# Changing an antibody Fv against a Paenibacillus protein

The starting design was an antibody Fv set against a copper amine oxidase N-terminal domain-containing protein from Paenibacillus, possibly a single domain of it.

Target: MDEKVLEFEQLPILVDGTTLVPMRKIFESLGAEIEWHAETSTVTAHKGQTTIQLTIDSDSAIINGELTKLDAPPIIKIGVTLVPVRFISESLGTKVEWKETTKTVQITSN

Starting design: VH: EVQLQESGPGLVKPSQSLSLTCTVTGYSITTPFRNNWLRQLPGNKLEWMGYISYFGYIRYNPSLKRRISITRDTSKNQFFLQLNSVTTEDTATYYCARSDITGLSEDTYWGQGTSVTVSS VL: DIQMTQTTSSLSASLGDRVTISCRASQDIYYDVNWYQQKPDGTVKLLIYYSNKLRSGVPSRFSGSGSGTDYSLTISNLDQDDIATYFCQQGLSTRWTFGGGTKLEIK

Predicted structure:
């Protein structure tokens, strides 16, 4: 079993019962390319044939052209985009877990 | 210069609807910001009521969700508050405010406020 | 809901003094606290954002600090123009909540 443990300058936060995690570091650690589009406040990400589109404040995202509901809207805190941890797992097909006791994100490859 | 200006009736009867307009100059409400309504109740109680975003996305305070409506008219650069079924407990100074979506809140601006009394 | 508490409702101080206004959140708010000045005429202005970042145009005698649940605003070298009510506000969730305010008077 392959396992990655990531540490962050911007820690995950709990907002309205949902754990939000820094998106860029996790996606880039999994080989995704991320692009920010300031005029629409939209993040696009590409990994292999997977295409992801997120818009700040929207409670839905687009994965490979299909609309997906989010547990909470993406937000920005001090230049860092934060997204629900479940969304990362679903969009990339990897197991992504927040470990409260160690304050780390663990990524388990398949 | 960024300015937000509240307008509307200063007196509303109980059980009626409160309707306010925020007129915006110095930026377009379609620029990437949140356009908020807030109120200050007696006793310095500031309450966030809701916002409409630059692309029309809306969030409400859950405590008001059944009575509040926020809309906008982009051609007039205005956004609106409607609060239904008001009581005397809705007597407050009402503010509109712009806030930033990037987490760098330096670009936050408030209107001057408009006093609304709910009374028979 | 995240509760914001300012236990001191009013302060009286002298010109040139240094005062500290405290604010406590009901949960960790990860530095996402803003401080506002409300003048007697009702005008509201942002002073400090994200715990310790000074808004452009605000005098450097204003500063903020804190972490976790406990945050504070410090005003040094008090000036007559500082007569106002000061509010903390958490911006962690989109549902903003505010402290009850601290009224500052210059004696």

Residues are numbered sequentially along each chain. All structures and binding changes here were computed, and none was checked by experiment.

VH R34 formed a salt bridge with target D57, while VH Y54 hydrogen-bonded to target S41 and the T40 backbone. VH F55 rested on target T55, and VH Y57 lay along target D57, S58 and D59.

VL D32 paired with target K77, which also hydrogen-bonded to the backbones of VL G91 and L92. VL Y30 covered target I13, VL L92 met target I13 and V15, and VL Y50 and K53 leaned on target I78.

Each step started from the best design so far, and only predicted improvements were carried forward.

## Step 1: VH R59Y

For VH R59Y, the prediction was worse binding. The CDR-H2 arginine had only grazed target P73, and the tyrosine variant could not be placed reliably, so the contacts left the loss unexplained.

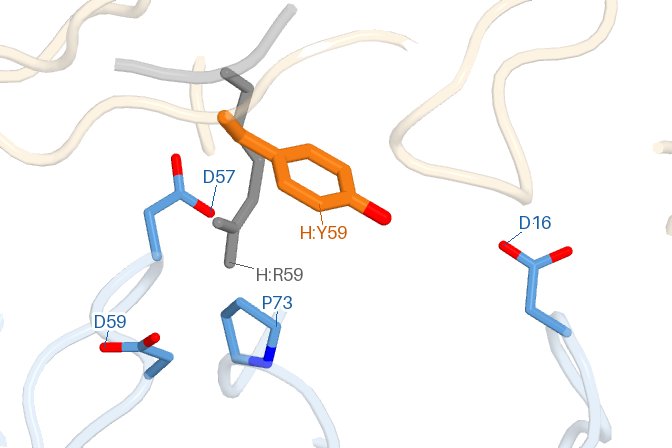
VH R59Y near target D16, D57, D59 and P73, with the old side chain gray, the new one orange and target residues blue. The close-ups each come from a single predicted structure, whose polar contacts are dashed; some don't hold up in repeat predictions, and the text doesn't count them.

## Step 2: VH Y54N

Between the best design so far and the VH Y54N variant, neither was predicted to bind better. The shorter asparagine gave up the hydrogen bonds to target T40 and S41. New contacts, including a salt bridge from VH R59 to target D59, may have compensated.

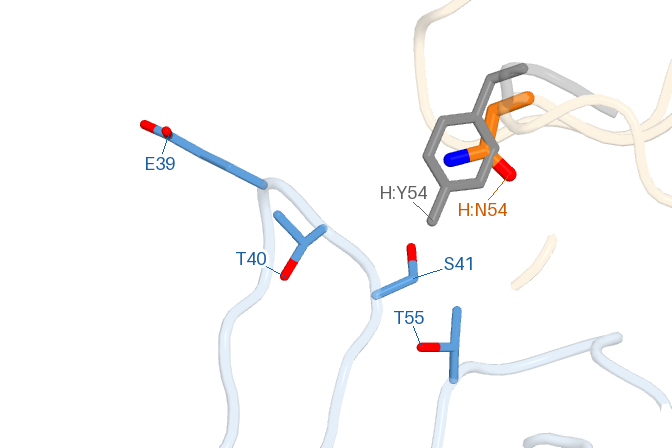
VH Y54N beside target E39, T40, S41 and T55.

## Step 3: VH R34S

The predicted consequence of VH R34S was greatly weakened binding. Short, neutral serine could not reproduce the CDR-H1 salt bridge to target D57, and no dependable pose emerged. That charge pair was probably an anchor.

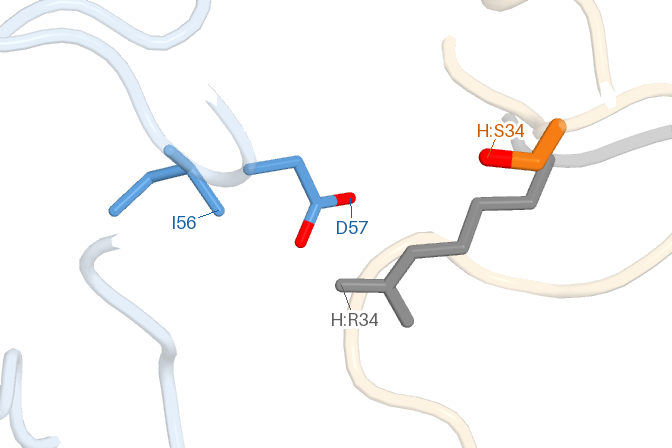
VH R34S with target I56 and D57.

## Step 4: VL K53W

For VL K53W, the computed verdict was no real difference. Tryptophan lay against target I78 as lysine had, suggesting that either lysine's hydrocarbon stem or a ring could supply this CDR-L2 contact.

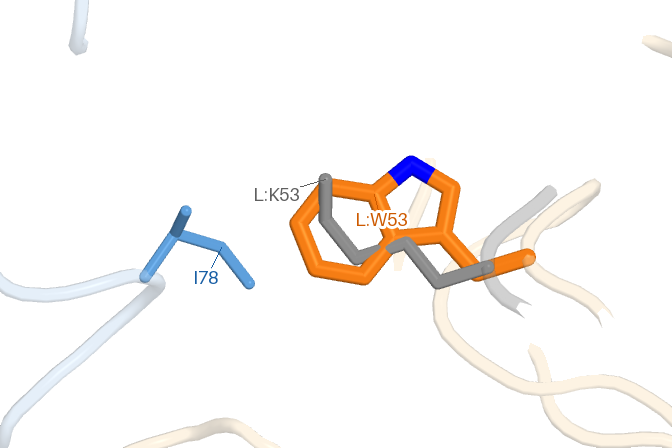
VL K53W next to target I78.

## Step 5: VL Y50L

Of the best design so far and the VL Y50L variant, the former was the better predicted binder. Tyrosine had covered target I78, whereas leucine left the pose uncertain. The broad ring may have mattered more than hydrophobicity alone.

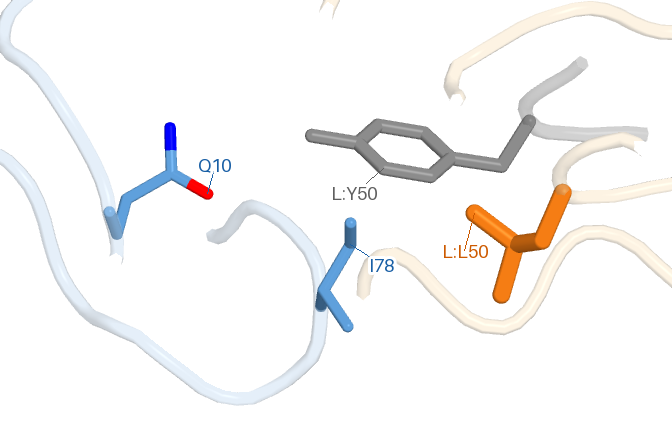
VL Y50L with target Q10 and I78.

## Step 6: VH R34E and VH Y54M

VH R34E with VH Y54M was predicted to weaken binding sharply. No reliable pose was found. Glutamate would be expected to repel target D57, and methionine lacked the hydroxyl that had served target T40 and S41. The charge reversal was the likelier cause given step 3, but it was not isolated.

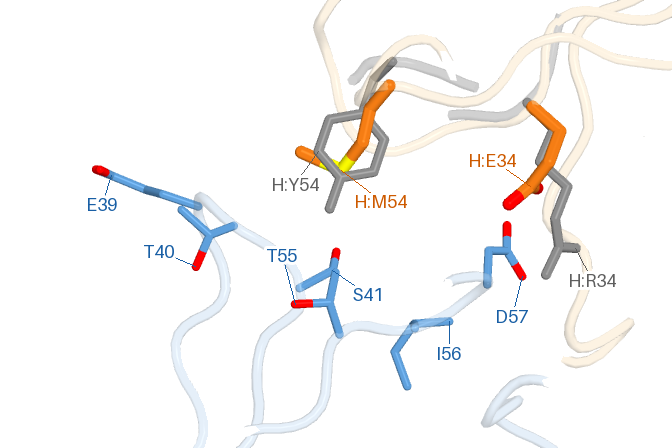
VH R34E and Y54M, laid onto the earlier pose, near target T40, S41 and D57.

## Step 7: VH G103N and VL L92M

For VH G103N with VL L92M, the modelled result was worse binding. The CDR-H3 glycine had skimmed target I76, K77 and I78, and the CDR-L3 leucine had covered target I13 and V15. Asparagine may have crowded the loop, or methionine fitted less well; the uncertain pose could not distinguish these.

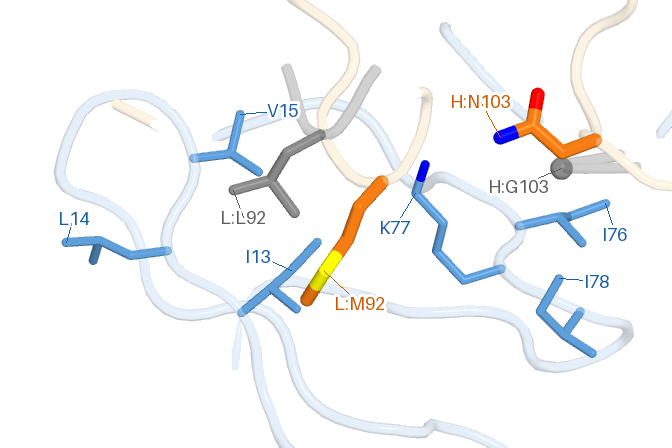
VH G103N and VL L92M near target I13, V15, I76, K77 and I78.

## Step 8: VH R34S and VH Y54R

Between the best design so far and the variant with VH R34S and Y54R, the prediction favored the former. The salt bridge to target D57 vanished, the pose shifted, and VH R54 hydrogen-bonded to the target I56 backbone. The loss was milder than with VH R34S alone, so the new arginine may have partly compensated.

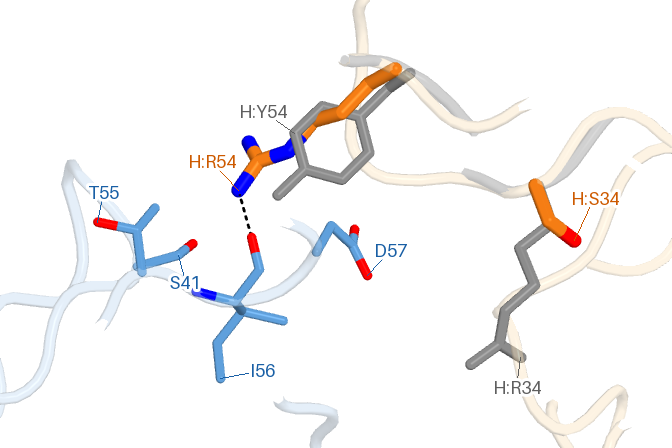
VH R34S and Y54R near target S41, T55, I56 and D57, with the old binder laid onto the new pose.

## Step 9: VH R59Y and VL L92Y

The expected consequence of VH R59Y with VL L92Y was weakened binding. VH Y59 settled against target D16. VL Y92 kept target I13 and hydrogen-bonded to the target P12 backbone, but lost target V15 and K77. Since VH R59Y had already fared worse alone, VL L92Y could not be blamed.

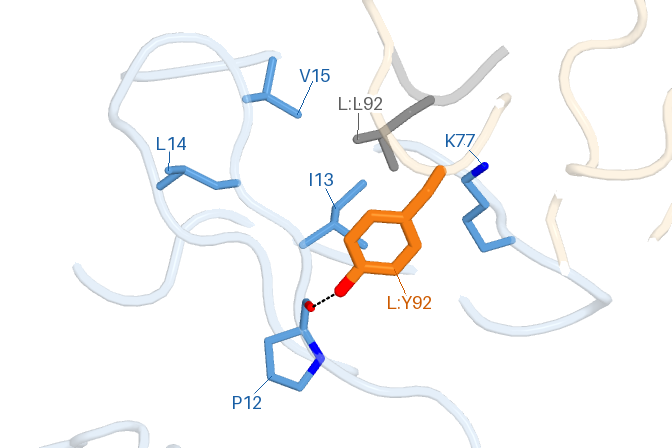
VL L92Y with target P12, I13, L14, V15 and K77.

## Step 10: VL Y30V

For VL Y30V, the prediction was worse binding. The CDR-L1 tyrosine had reached target I13, but valine, probably too short, made no lasting contact. Meanwhile, as in step 9, VH Y54 left target T40 and S41 for the I56 backbone.

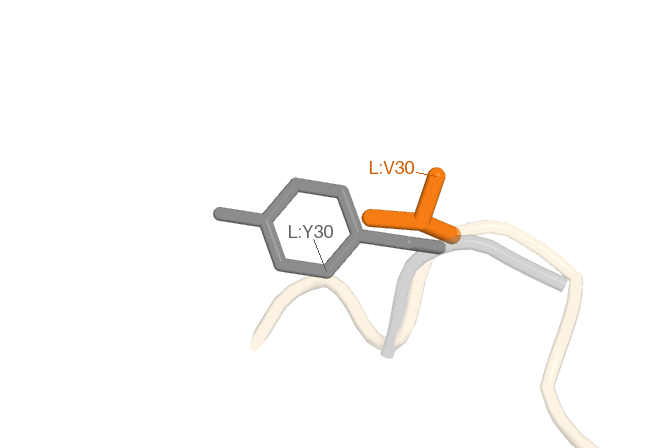
VL Y30V, with the old binder laid onto the new pose and no target residue close enough to draw.

## Step 11: VL L92Y and VL S93N

Of the best design so far and the variant with VL L92Y and S93N, the variant was the better predicted binder. Both changes were kept. VL Y92 retained the backbone hydrogen bond to target K77 but not leucine's packing, and VL N93, like serine, only brushed the target.

Elsewhere, VH S53 gained a hydrogen bond to target D57, and VH Y54 switched to the target I56 backbone. That switch had also accompanied losses, so it could not alone explain the gain. Neither change could be credited separately.

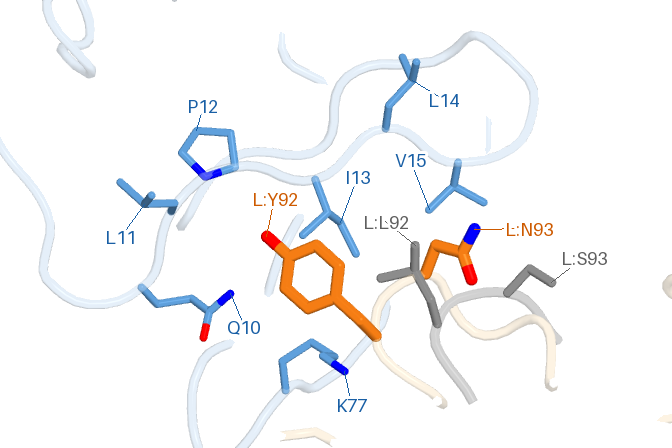
VL L92Y and S93N along target L11, P12, I13, L14, V15 and K77.

## Step 12: VH R59Y and VL T94I

VH R59Y with VL T94I was predicted to weaken binding. VH R59 by now formed a salt bridge with target D16, which tyrosine exchanged for a hydrogen bond and packing on target V15 and D16. Isoleucine sat closer against target V15 and I75 than threonine had, but VH S53 lost its hydrogen bond to target D57. Added packing apparently did not offset the lost polar contacts.

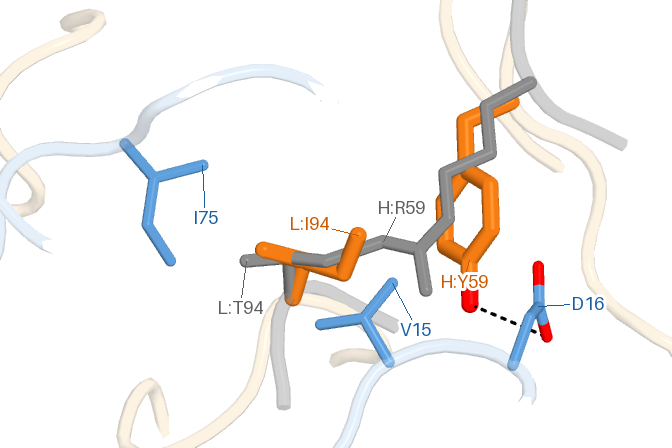
VH R59Y and VL T94I with target V15, D16 and I75.

## Step 13: VH R59Y

For VH R59Y alone, the computed verdict this time was no real difference. Tyrosine made the same contacts as in step 12, seemingly a fair trade for the salt bridge. This implicated VL T94I in that step's loss, and the contrast with step 1 suggested that a change's effect depended on its surroundings.

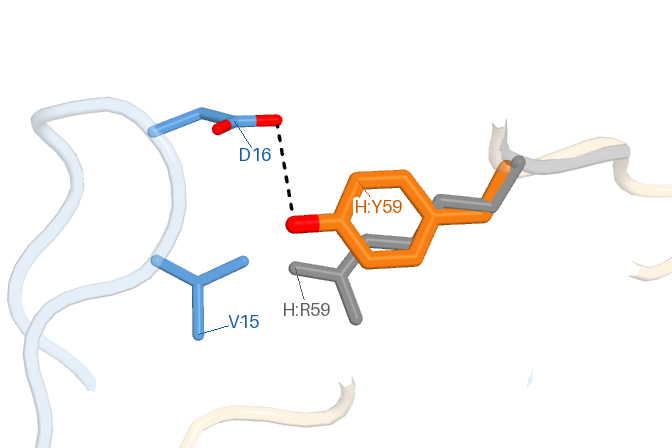
VH R59Y against target V15 and D16.

## Step 14: VH Y54F and VL D32G

Between the best design so far and the variant with VH Y54F and VL D32G, the former was predicted to bind far better. Phenylalanine lacked the hydroxyl for bonding to the target I56 backbone, glycine could not pair with target K77, and no trustworthy pose remained. Either loss could have been responsible.

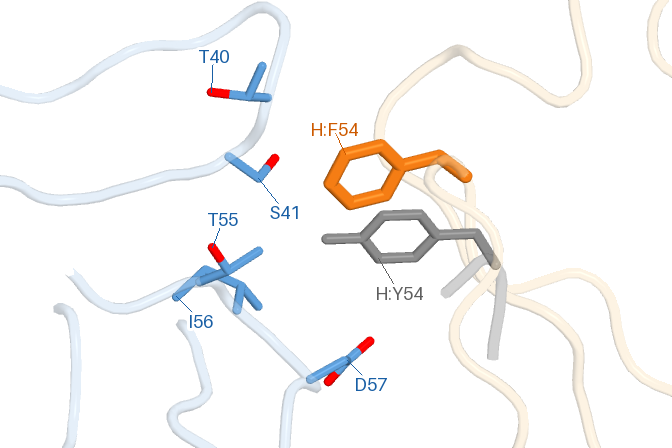
VH Y54F near target T40, S41, T55, I56 and D57.

## Step 15: VH F55T

The predicted consequence of VH F55T was greatly strengthened binding, and the change was kept. Phenylalanine had been resting on target S58. Threonine held that contact, nestled against target D57 and hydrogen-bonded to its backbone. A small hydroxyl-bearing side chain probably suited this polar, acidic loop better than a bulky nonpolar ring.

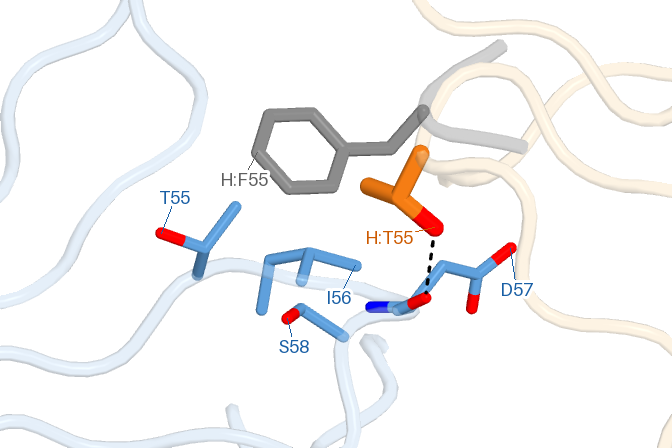
VH F55T beside target T55, I56, D57 and S58.

## Step 16: VH S53H

For VH S53H, the modelled result was far worse binding. Serine had hydrogen-bonded to the side chain of target D57, whereas histidine bonded to its backbone. VH T55 lost its hold on that residue, and VH Y54 its packing on target I56. The larger ring probably pushed its neighbors away.

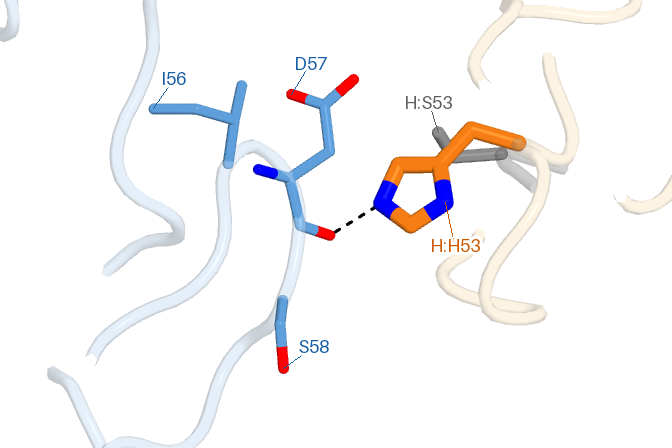
VH S53H with target I56, D57 and S58.

## The final design and what the target wants

The best design overall came from step 15 and carried VH F55T, VL L92Y and VL S93N. It was predicted to bind far better than the start, with a confidently modelled interface.

Final design: VH: EVQLQESGPGLVKPSQSLSLTCTVTGYSITTPFRNNWLRQLPGNKLEWMGYISYTGYIRYNPSLKRRISITRDTSKNQFFLQLNSVTTEDTATYYCARSDITGLSEDTYWGQGTSVTVSS VL: DIQMTQTTSSLSASLGDRVTISCRASQDIYYDVNWYQQKPDGTVKLLIYYSNKLRSGVPSRFSGSGSGTDYSLTISNLDQDDIATYFCQQGYNTRWTFGGGTKLEIK

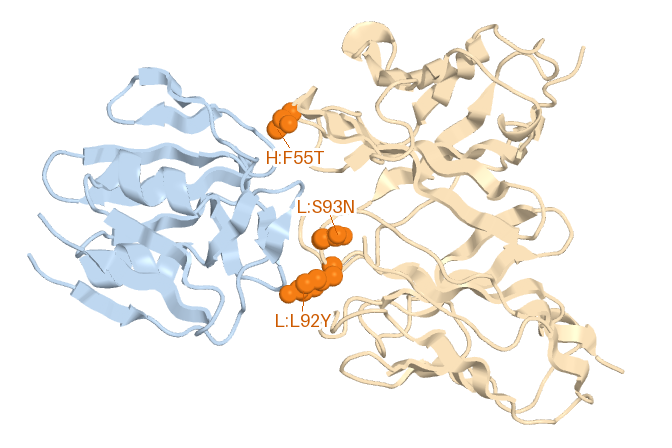
The final complex, with the target pale blue, the binder pale orange and the changed side chains as orange spheres.

The predictions favor close polar contacts around target D57: a positive charge at VH 34 and small hydroxyl-bearing side chains at VH 53 and 55. They also support an acid at VL 32 facing target K77, although that position was never changed alone.

On the hydrophobic surfaces, they favor aromatic rings at VL 30, near target L11 and I13, and at VL 50, over target I78. VL Y92 and N93 are supported as a pair. VL 53 tolerated tryptophan, VH 54 tolerated asparagine in the starting design, and VH 59 accepted arginine or tyrosine once it faced target D16.

The predictions argue against removing the charge at VH 34, adding bulk at VH 53 or 55, shrinking VL 30 or 50, or assuming that more hydrophobic contact, as at VL 94, will help.